The target is a DUF4268 domain-containing protein from Bacillota.

Target sequence: MFFRKKADEEMLKFFWAWFEQNEEWIIATSKTDRMAVVNAVDEKLSPAFACYHVEIEFQLGYNDGHGEFFFFDLNKRALRKDAEKLASLMPAKLQQNWTFIIEH

Starting nanobody, numbered sequentially rather than by an antibody scheme: QVKLEESGGGLVQAGRSLRLSCAASEHVPFFFNMGWFRQAPGKERESVAVIRGDDGSTSYADSVKGRFTISRDNAKKTLYLQMNSLKPEDTAVYYCAALLERHNRPVSWGQGTQVTVSS

Computed backbone of the complex, before any changes:
């Protein structure tokens, strides 16, 4: 099979730019209204994965001065490769405060 | 990888109390919503109680409301279910689960602990 689904790389970069610009809101709001954060993240990130025609599954939080972003690959090899691409595009400044974790 | 382990099950007389614990064996970020579920023989697994990771608010199935209390100890990374006024109908295998924010979708389960309530 020569074709595989691929996330839109420019949209992945746009997502990280948005995340970095809104990091303070993300941290503060996830402590009292995580659904609002999850909805905002979904709005910015899901378009990059439109080719999969599924809801992406993720969770994030910030504890003890460090953030964690869990992305679930749904046991799909192509989606895991795109999650790895998303992780590789994470800005260095964000990596100081956030760990990106790909789960099955 | 998230791993959960239940403990505290056993055989108890109706009307008595039991406390279940759920501990992580590896890193578990407690910003996940967490829940207790149960499965009686011949029945589907059902939600019993949920505690939210953001504000700590709780919800309960109608059949256990007023009798069961879900709580968490963030320092010990342990989830609890206090079960009071137990009835034979509460007999089941009890599971803890880590839940995504959207739909409270379970993404990790424990192996379960048996609770048996005799009359």
């Amino acid at each position: 099979m020569f074709f595989r689904k691929k996330a839109d790389e420019e949209m992945l970069k746009f997502f990280w730019a948005w995340f970095e610009q809104n990091e303070e809101w993300i941290i503060a709001t996830s402590k009292t209204d995580r659904m609002a954060v999850v909805n905002a993240v979904d709005e910015k990130l899901s378009p990059a994965f439109a080719c999969y025609h599924v809801e992406i599954e993720f969770q994030l939080g910030y504890n003890d001065g460090h953030g964690e972003f869990f992305f679930f690959d749904l046991n799909k090899r192509a989606l895991r490769k795109d999650a790895e691409k998303l992780a590789s595009l994470m800005p260095a400044k964000l990596q100081q405060n956030w760990t990106f974790i790909i789960e099955h | 990888q998230v791993k959960l382990e239940e403990s505290g099950g056993g055989l108890v007389q109706a009307g008595r109390s039991l406390r279940l614990s759920c501990a992580a064996s590896e890193h578990v970020p407690f910003f996940f919503n967490m829940g207790w579920f149960r499965q009686a023989p011949g029945k589907e697994r059902e939600s019993v109680a949920v505690i939210r990771g953001d504000d700590g608010s709780t919800s309960y199935a109608d059949s256990v409301k007023g009798r069961f209390t879900i709580s968490r100890d963030n320092a010990k990374k342990t989830l609890y279910l206090q079960m009071n006024s137990l009835k034979p109908e509460d007999t089941a295998v009890y599971y803890c689960a880590a839940l995504l924010e959207r739909h409270n979708r379970p993404v990790s389960w424990g192996q379960g602990t048996q609770v048996t309530v005799s009359s």

Every structure and outcome here comes from computational prediction, not from experiment.

## Step 1: H27F, R105I and V107D

Together, H27F, R105I and V107D are predicted to be very damaging. In the starting design, H27 in CDR1 grazes target E68, while in CDR3, R105 forms a salt bridge with target E57 and V107 rests on target F72. The variant cannot be placed reliably. Losing the charge pair and putting a carboxylate beside an aromatic ring are both plausible costs, but their effects cannot be separated. The starting design remains the parent.

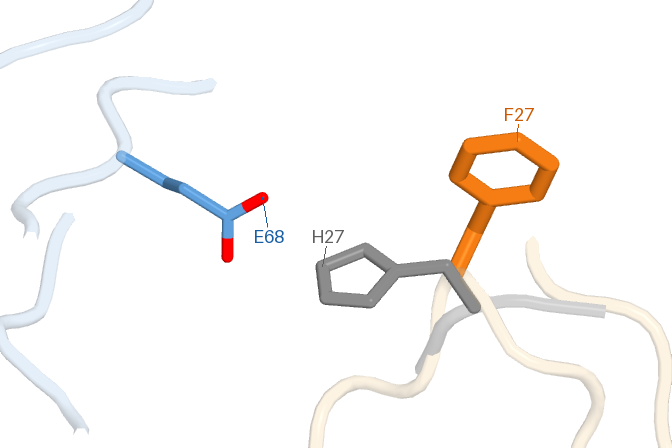
H27F near target E68, with the variant laid onto the parent's pose; the old side chain is gray, the new one orange and the target's residues blue. Here and below, any dashes link polar atoms that lie close in one sampled model; the text counts only contacts that most of the models share.

## Step 2: F32H

F32H is predicted to impair binding severely. The parent's F32, in CDR1, lies against target Q59, F70 and F72, and with histidine there is no dependable model of the complex. A smaller, more polar ring probably makes a poor partner for the target's phenylalanines.

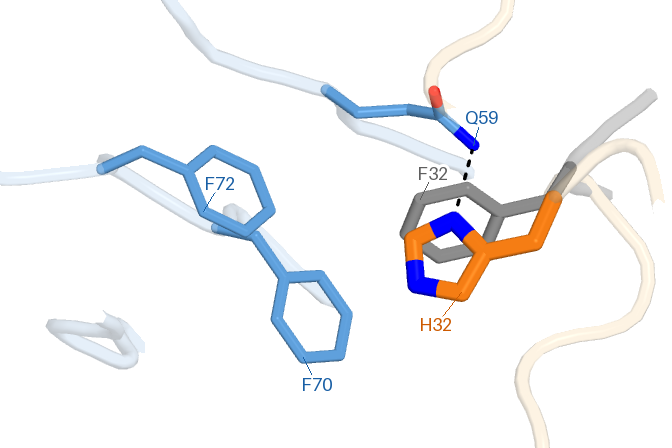
F32H beside target Q59, F70 and F72.

## Step 3: R105K

With R105K, the modelled interaction gets stronger. Lysine does what arginine did, lying against target E57 and forming a salt bridge with it. A positive side chain suits this acidic spot, although the unchanged contacts do not explain the preference for lysine. This variant becomes the parent.

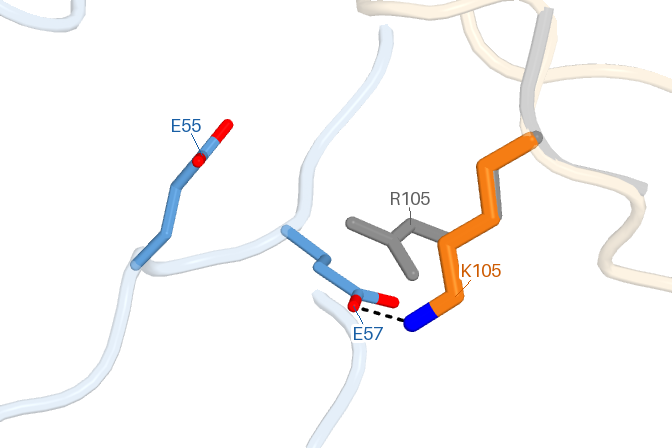
R105K with target E55 and E57.

## Step 4: F32Y

The F32Y variant is expected to be a much weaker binder. Where phenylalanine sits against target Q59, F70 and F72, tyrosine leaves the nanobody without a convincing placement. The only addition is a hydroxyl, which may lack room or a hydrogen-bonding partner on this patch.

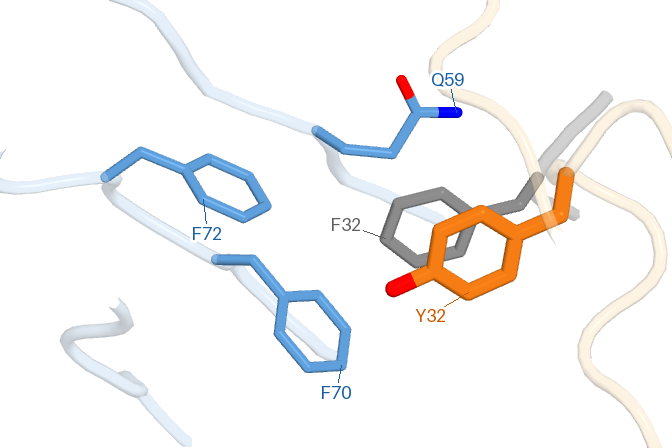
F32Y with target Q59, F70 and F72.

## Step 5: L99H

L99H, in CDR3, is predicted to be highly harmful. Leucine only brushes target Q59, and histidine makes no lasting target contact, yet the interface shifts around it. Binder Q1 and V2 gain backbone hydrogen bonds to target E103. Binder E101 gains a salt bridge with target R34 but leaves target M35 and V38, and binder D54 loses its hydrogen bond to the R34 backbone. L99 may therefore help shape the loop, a role for which the new polar contacts apparently do not compensate.

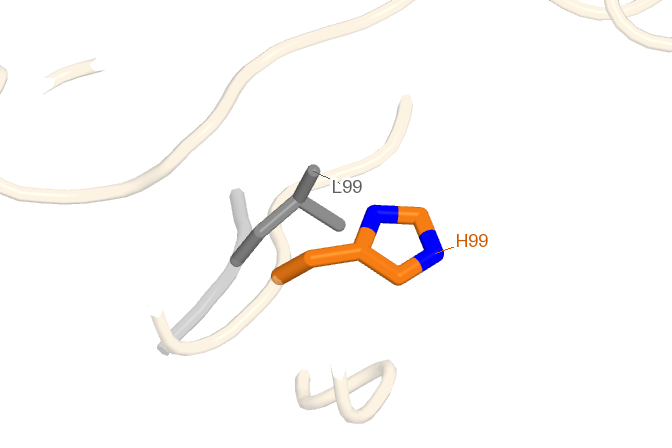
L99H, with no target residue near enough to be drawn.

## Step 6: F31I

F31I, in CDR1, is predicted to improve binding. Isoleucine keeps the backbone hydrogen bonds to target R34 and Q59 and the packing against target L60, G61, E68 and F70, while giving up the ring's packing against R34 and Q59. Elsewhere, binder V2 replaces P29 against target F70 and gains a backbone hydrogen bond to target E103, and binder H27 meets target N63. A smaller hydrophobic side chain may let the loop and the nanobody's N-terminus settle more closely. I31 joins K105 in the parent.

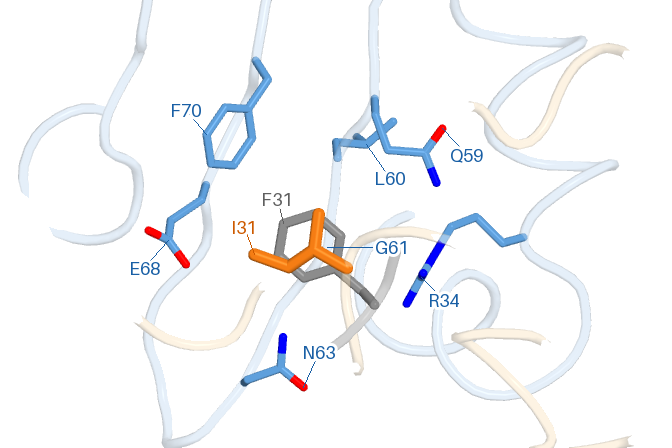
F31I among target R34, Q59, L60, G61, N63, E68 and F70.

## Step 7: F32Y alongside I31

When F32Y is made in the new parent, the modelled interaction gets weaker. This time tyrosine occupies the same site as phenylalanine, against target Q59, F70 and F72, and binder E101 gains a hydrogen bond to Q59. However, binder V2 comes away from target F70, and binder H27 from target N63 and D64. Accommodating the hydroxyl seems to cost packing nearby, and F32 stays.

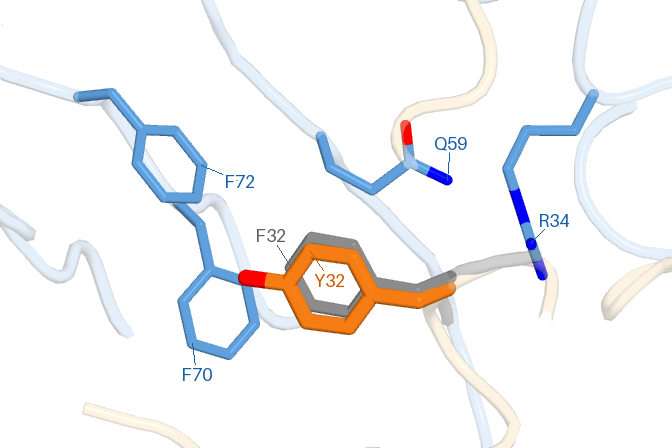
F32Y with target R34, Q59, F70 and F72.

## Step 8: N33G

N33G is predicted to be damaging. This CDR1 asparagine makes only glancing contact with target Q59, and glycine has no persistent contact at all. Binder H27 also loses its packing against target D64. These small changes explain little, though glycine may loosen the backbone that positions I31 and F32.

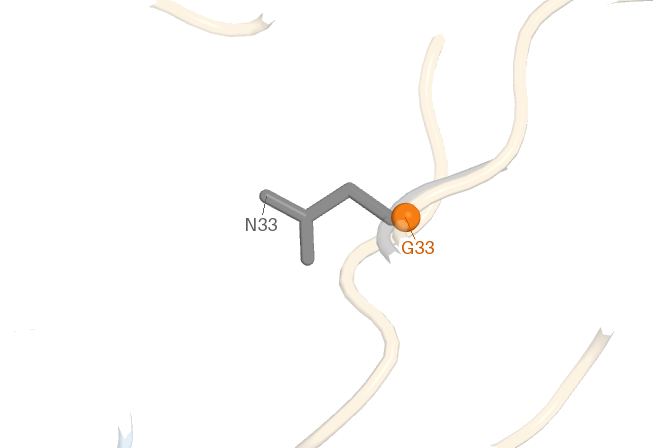
N33G, with no target residue within drawing distance.

## Step 9: D54G

D54G, in CDR2, is predicted to be tolerated, with essentially no change. Aspartate lies against target R34 and hydrogen-bonds to its backbone, whereas glycine only skims target S30, K31 and R34. Binder H27 also stops packing against target N63 and D64. The aspartate's contacts appear dispensable, but removing them brings no advantage, so the parent keeps D54.

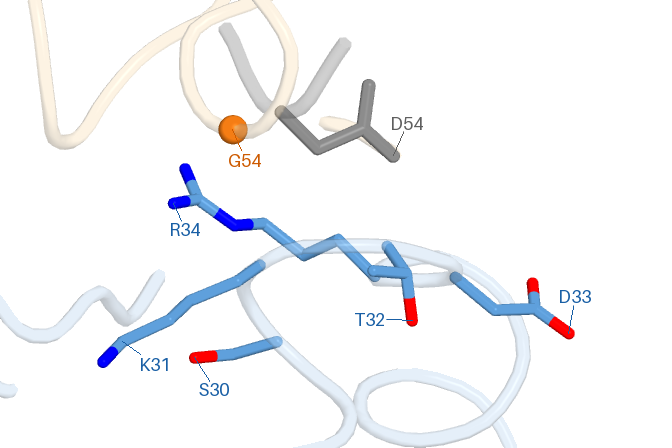
D54G beside target S30, K31, T32, D33 and R34.

## Step 10: L100Y

L100Y makes the modelled interaction far weaker. Leucine at this CDR3 position fits against target E57 and F72, while the tyrosine variant has no trustworthy bound arrangement. A long, rigid ring is probably too bulky for the space that leucine fills.

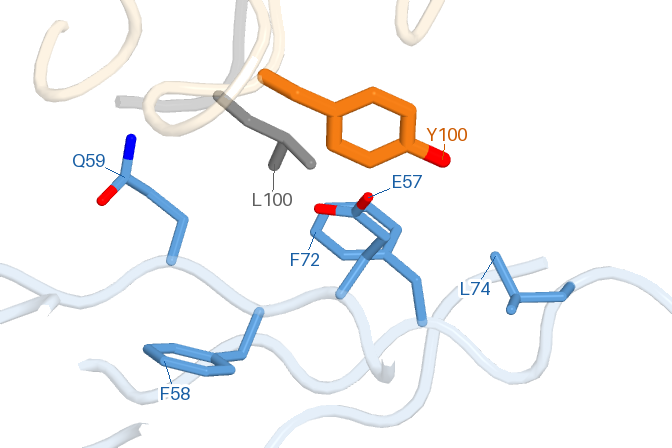
L100Y with target E57, F58, Q59, F72 and L74.

## Step 11: L100F

L100F is predicted to impair binding greatly. Phenylalanine still touches target E57 and F72, but binder K105 loses both its packing and its salt bridge with E57, and binder I31 leaves target G61. New contacts from binder R102 to target M35 and the I56 backbone, and from binder H103 to target E57, do not make up the difference. Since both aromatic replacements fare badly, size or shape is a likelier problem than tyrosine's hydroxyl.

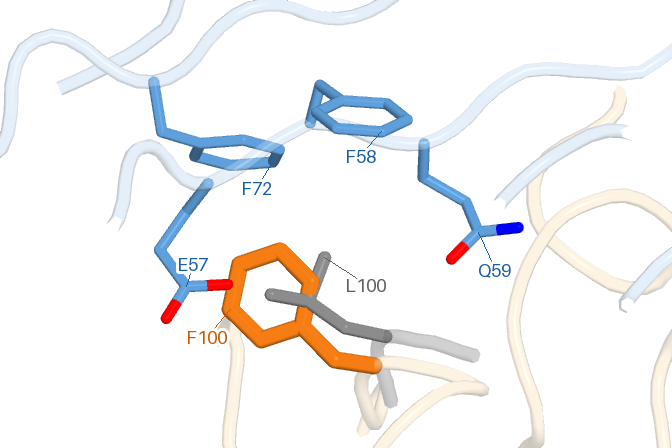
L100F with target E57, F58, Q59 and F72.

## Step 12: G53S, D54G and V107F

Combining G53S, D54G and V107F is expected to give a far weaker binder. In CDR2, S53 turns a light touch on target R34 into a hydrogen bond, while G54 gives up the bond to that residue's backbone. In CDR3, F107 rests on target F72 as valine did, and elsewhere binder H27 loses its packing against target D64. The contacts do not account for so large a drop. D54G alone is predicted to be harmless, which points to G53S, V107F or the combination. None is carried forward.

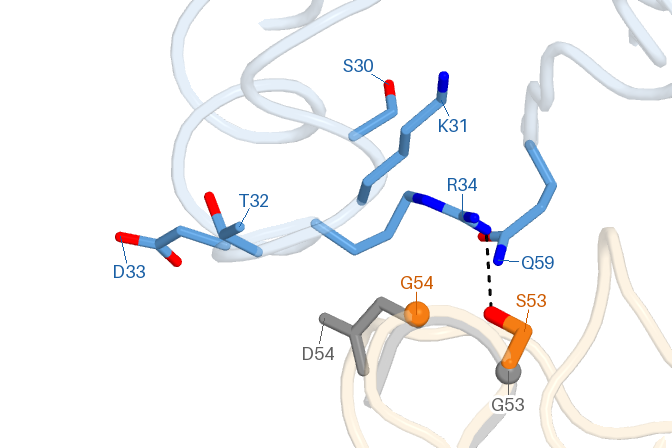
G53S and D54G near target S30, K31, T32, D33, R34 and Q59.

## Step 13: F32I

F32I is predicted to be strongly damaging. The parent's packing against target Q59, F70 and F72 gives way to a complex too uncertain to interpret. Hydrophobicity alone seems insufficient here, perhaps because a branched side chain cannot reproduce the reach and flat face of the ring. The substitution favored at position 31 does not transfer to its neighbor.

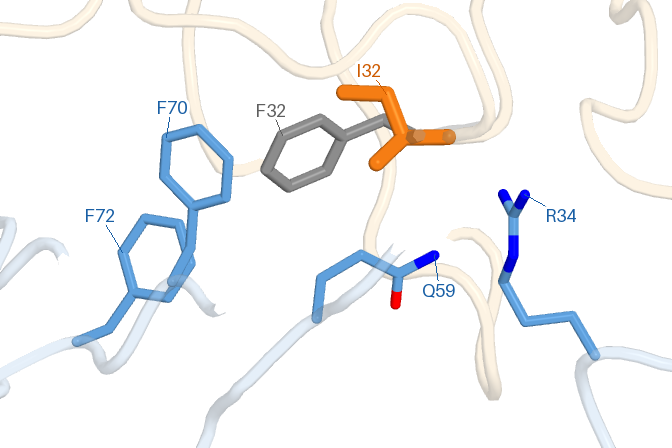
F32I, with the variant laid onto the parent's pose, beside target R34, Q59, F70 and F72.

## Step 14: P29L, F30D and D54S

As a set, P29L, F30D and D54S are predicted to be advantageous. In CDR1, neither proline nor leucine at position 29 holds a consistent target contact. D30 keeps the backbone hydrogen bond that F30 made to target R34, adds a salt bridge with it, and both touches and hydrogen-bonds to target N63. In CDR2, S54 stays against R34 without aspartate's bond to its backbone. Binder H27 loses its packing against target D64, and binder E26 comes close to that like charge.

Pairing an aspartate with the target's arginine is an appealing explanation for the gain, but no variant isolates it. All three mutations enter the parent.

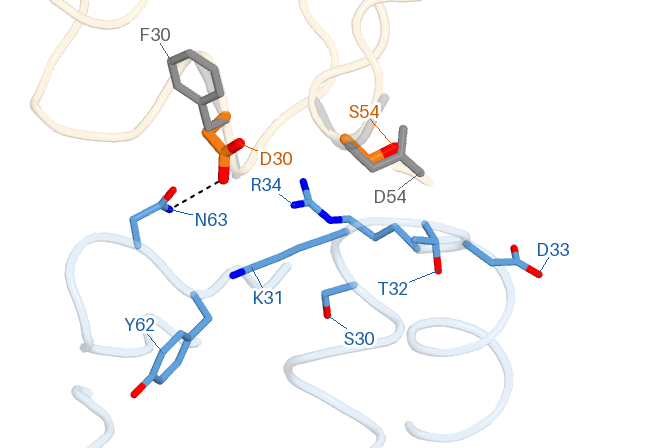
F30D and D54S with target residues S30 to R34, Y62 and N63.

## Step 15: L100Q

The modelled interaction weakens with L100Q. Glutamine loses leucine's contact with target F72 and only grazes target E57. Binder E101 trades its backbone hydrogen bond to target Q59 for a side-chain one, R102 stops packing against target E55, and V2 gains packing against target E103. A polar amide is presumably a poor substitute for a compact hydrophobic group beside the target's ring, and L100 is retained.

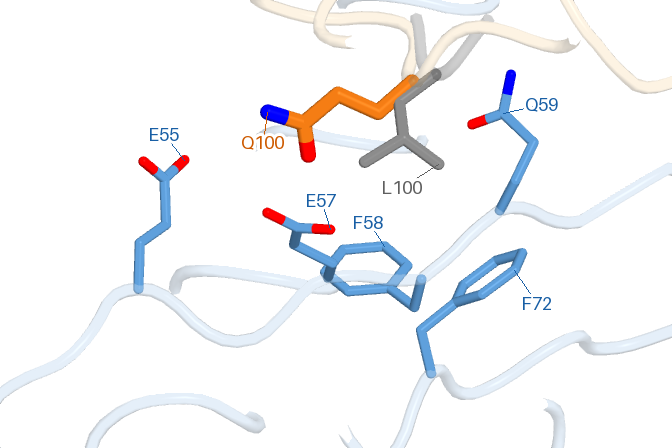
L100Q with target E55, E57, F58, Q59 and F72.

## Step 16: E101D

E101D, in CDR3, is predicted to be harmless but no more helpful than glutamate. The shorter acid keeps the contacts with target M35 and V38 and the backbone hydrogen bond to target Q59. It exchanges packing against target R34 for a salt bridge, and adds packing and a side-chain hydrogen bond with Q59. The extra polar contacts may only repay the cost of shedding water. The parent keeps E101.

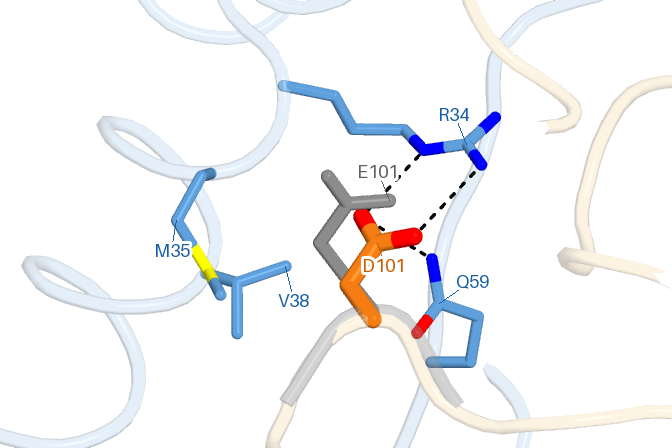
E101D among target R34, M35, V38 and Q59.

## Step 17: F32Q

With F32Q, the nanobody is expected to be a much weaker binder. The ring that lay against target Q59, F70 and F72 is gone, and no credible docking emerges. A flexible, polar side chain probably cannot cover this largely aromatic surface, so the mutation is dropped.

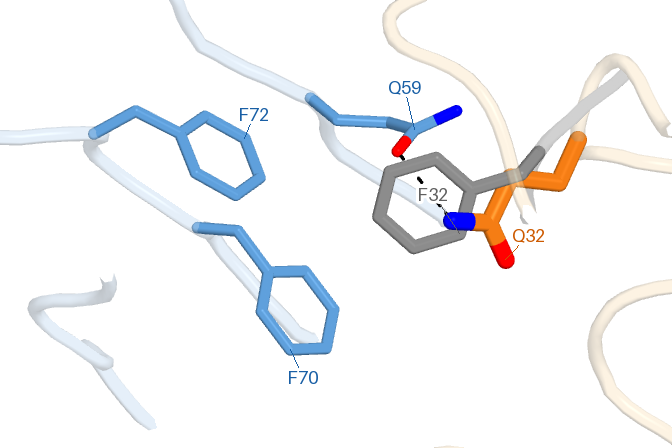
F32Q beside target Q59, F70 and F72.

## The final design and what the target wants

The best design is the one from step 14, carrying P29L, F30D, F31I, D54S and R105K. It is expected to be a far stronger binder than the starting nanobody, and its interface is predicted with confidence.

Final sequence: QVKLEESGGGLVQAGRSLRLSCAASEHVLDIFNMGWFRQAPGKERESVAVIRGSDGSTSYADSVKGRFTISRDNAKKTLYLQMNSLKPEDTAVYYCAALLERHNKPVSWGQGTQVTVSS

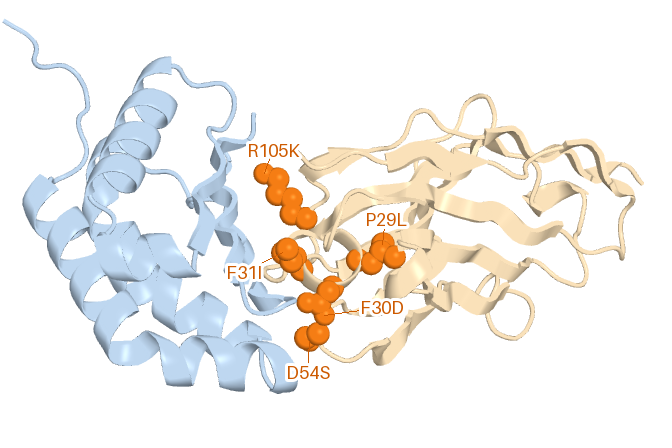
The whole final complex, with the target pale blue, the binder pale orange and the side chains that differ from the start as orange spheres.

The predictions favor a closely fitted hydrophobic center over target F70 and F72. Binder position 32 wants phenylalanine, as histidine, tyrosine, isoleucine and glutamine are all predicted to impair binding. Position 100 prefers leucine to aromatic rings or a polar amide. At position 31, isoleucine is favored over phenylalanine, with the backbone still bonded to target R34 and Q59. Binder V2 and V107 also lie against this aromatic patch, though neither is tested alone.

Around that center, the predictions favor complementary charges. Lysine is preferred to arginine at binder position 105, opposite target E57, and the unmutated binder R102 pairs with target D42 and E55. Near target R34, either acid serves at binder position 101, and D30 belongs to a favorable combination. Binder position 54 appears permissive.

The changes to avoid are added bulk or polarity in the hydrophobic center, and mutations such as L99H and N33G, which are predicted to be harmful even though the original residues hardly reach the target. Extra hydrogen bonds and salt bridges are no guarantee of a stronger modelled interaction, especially when they come at the expense of existing packing.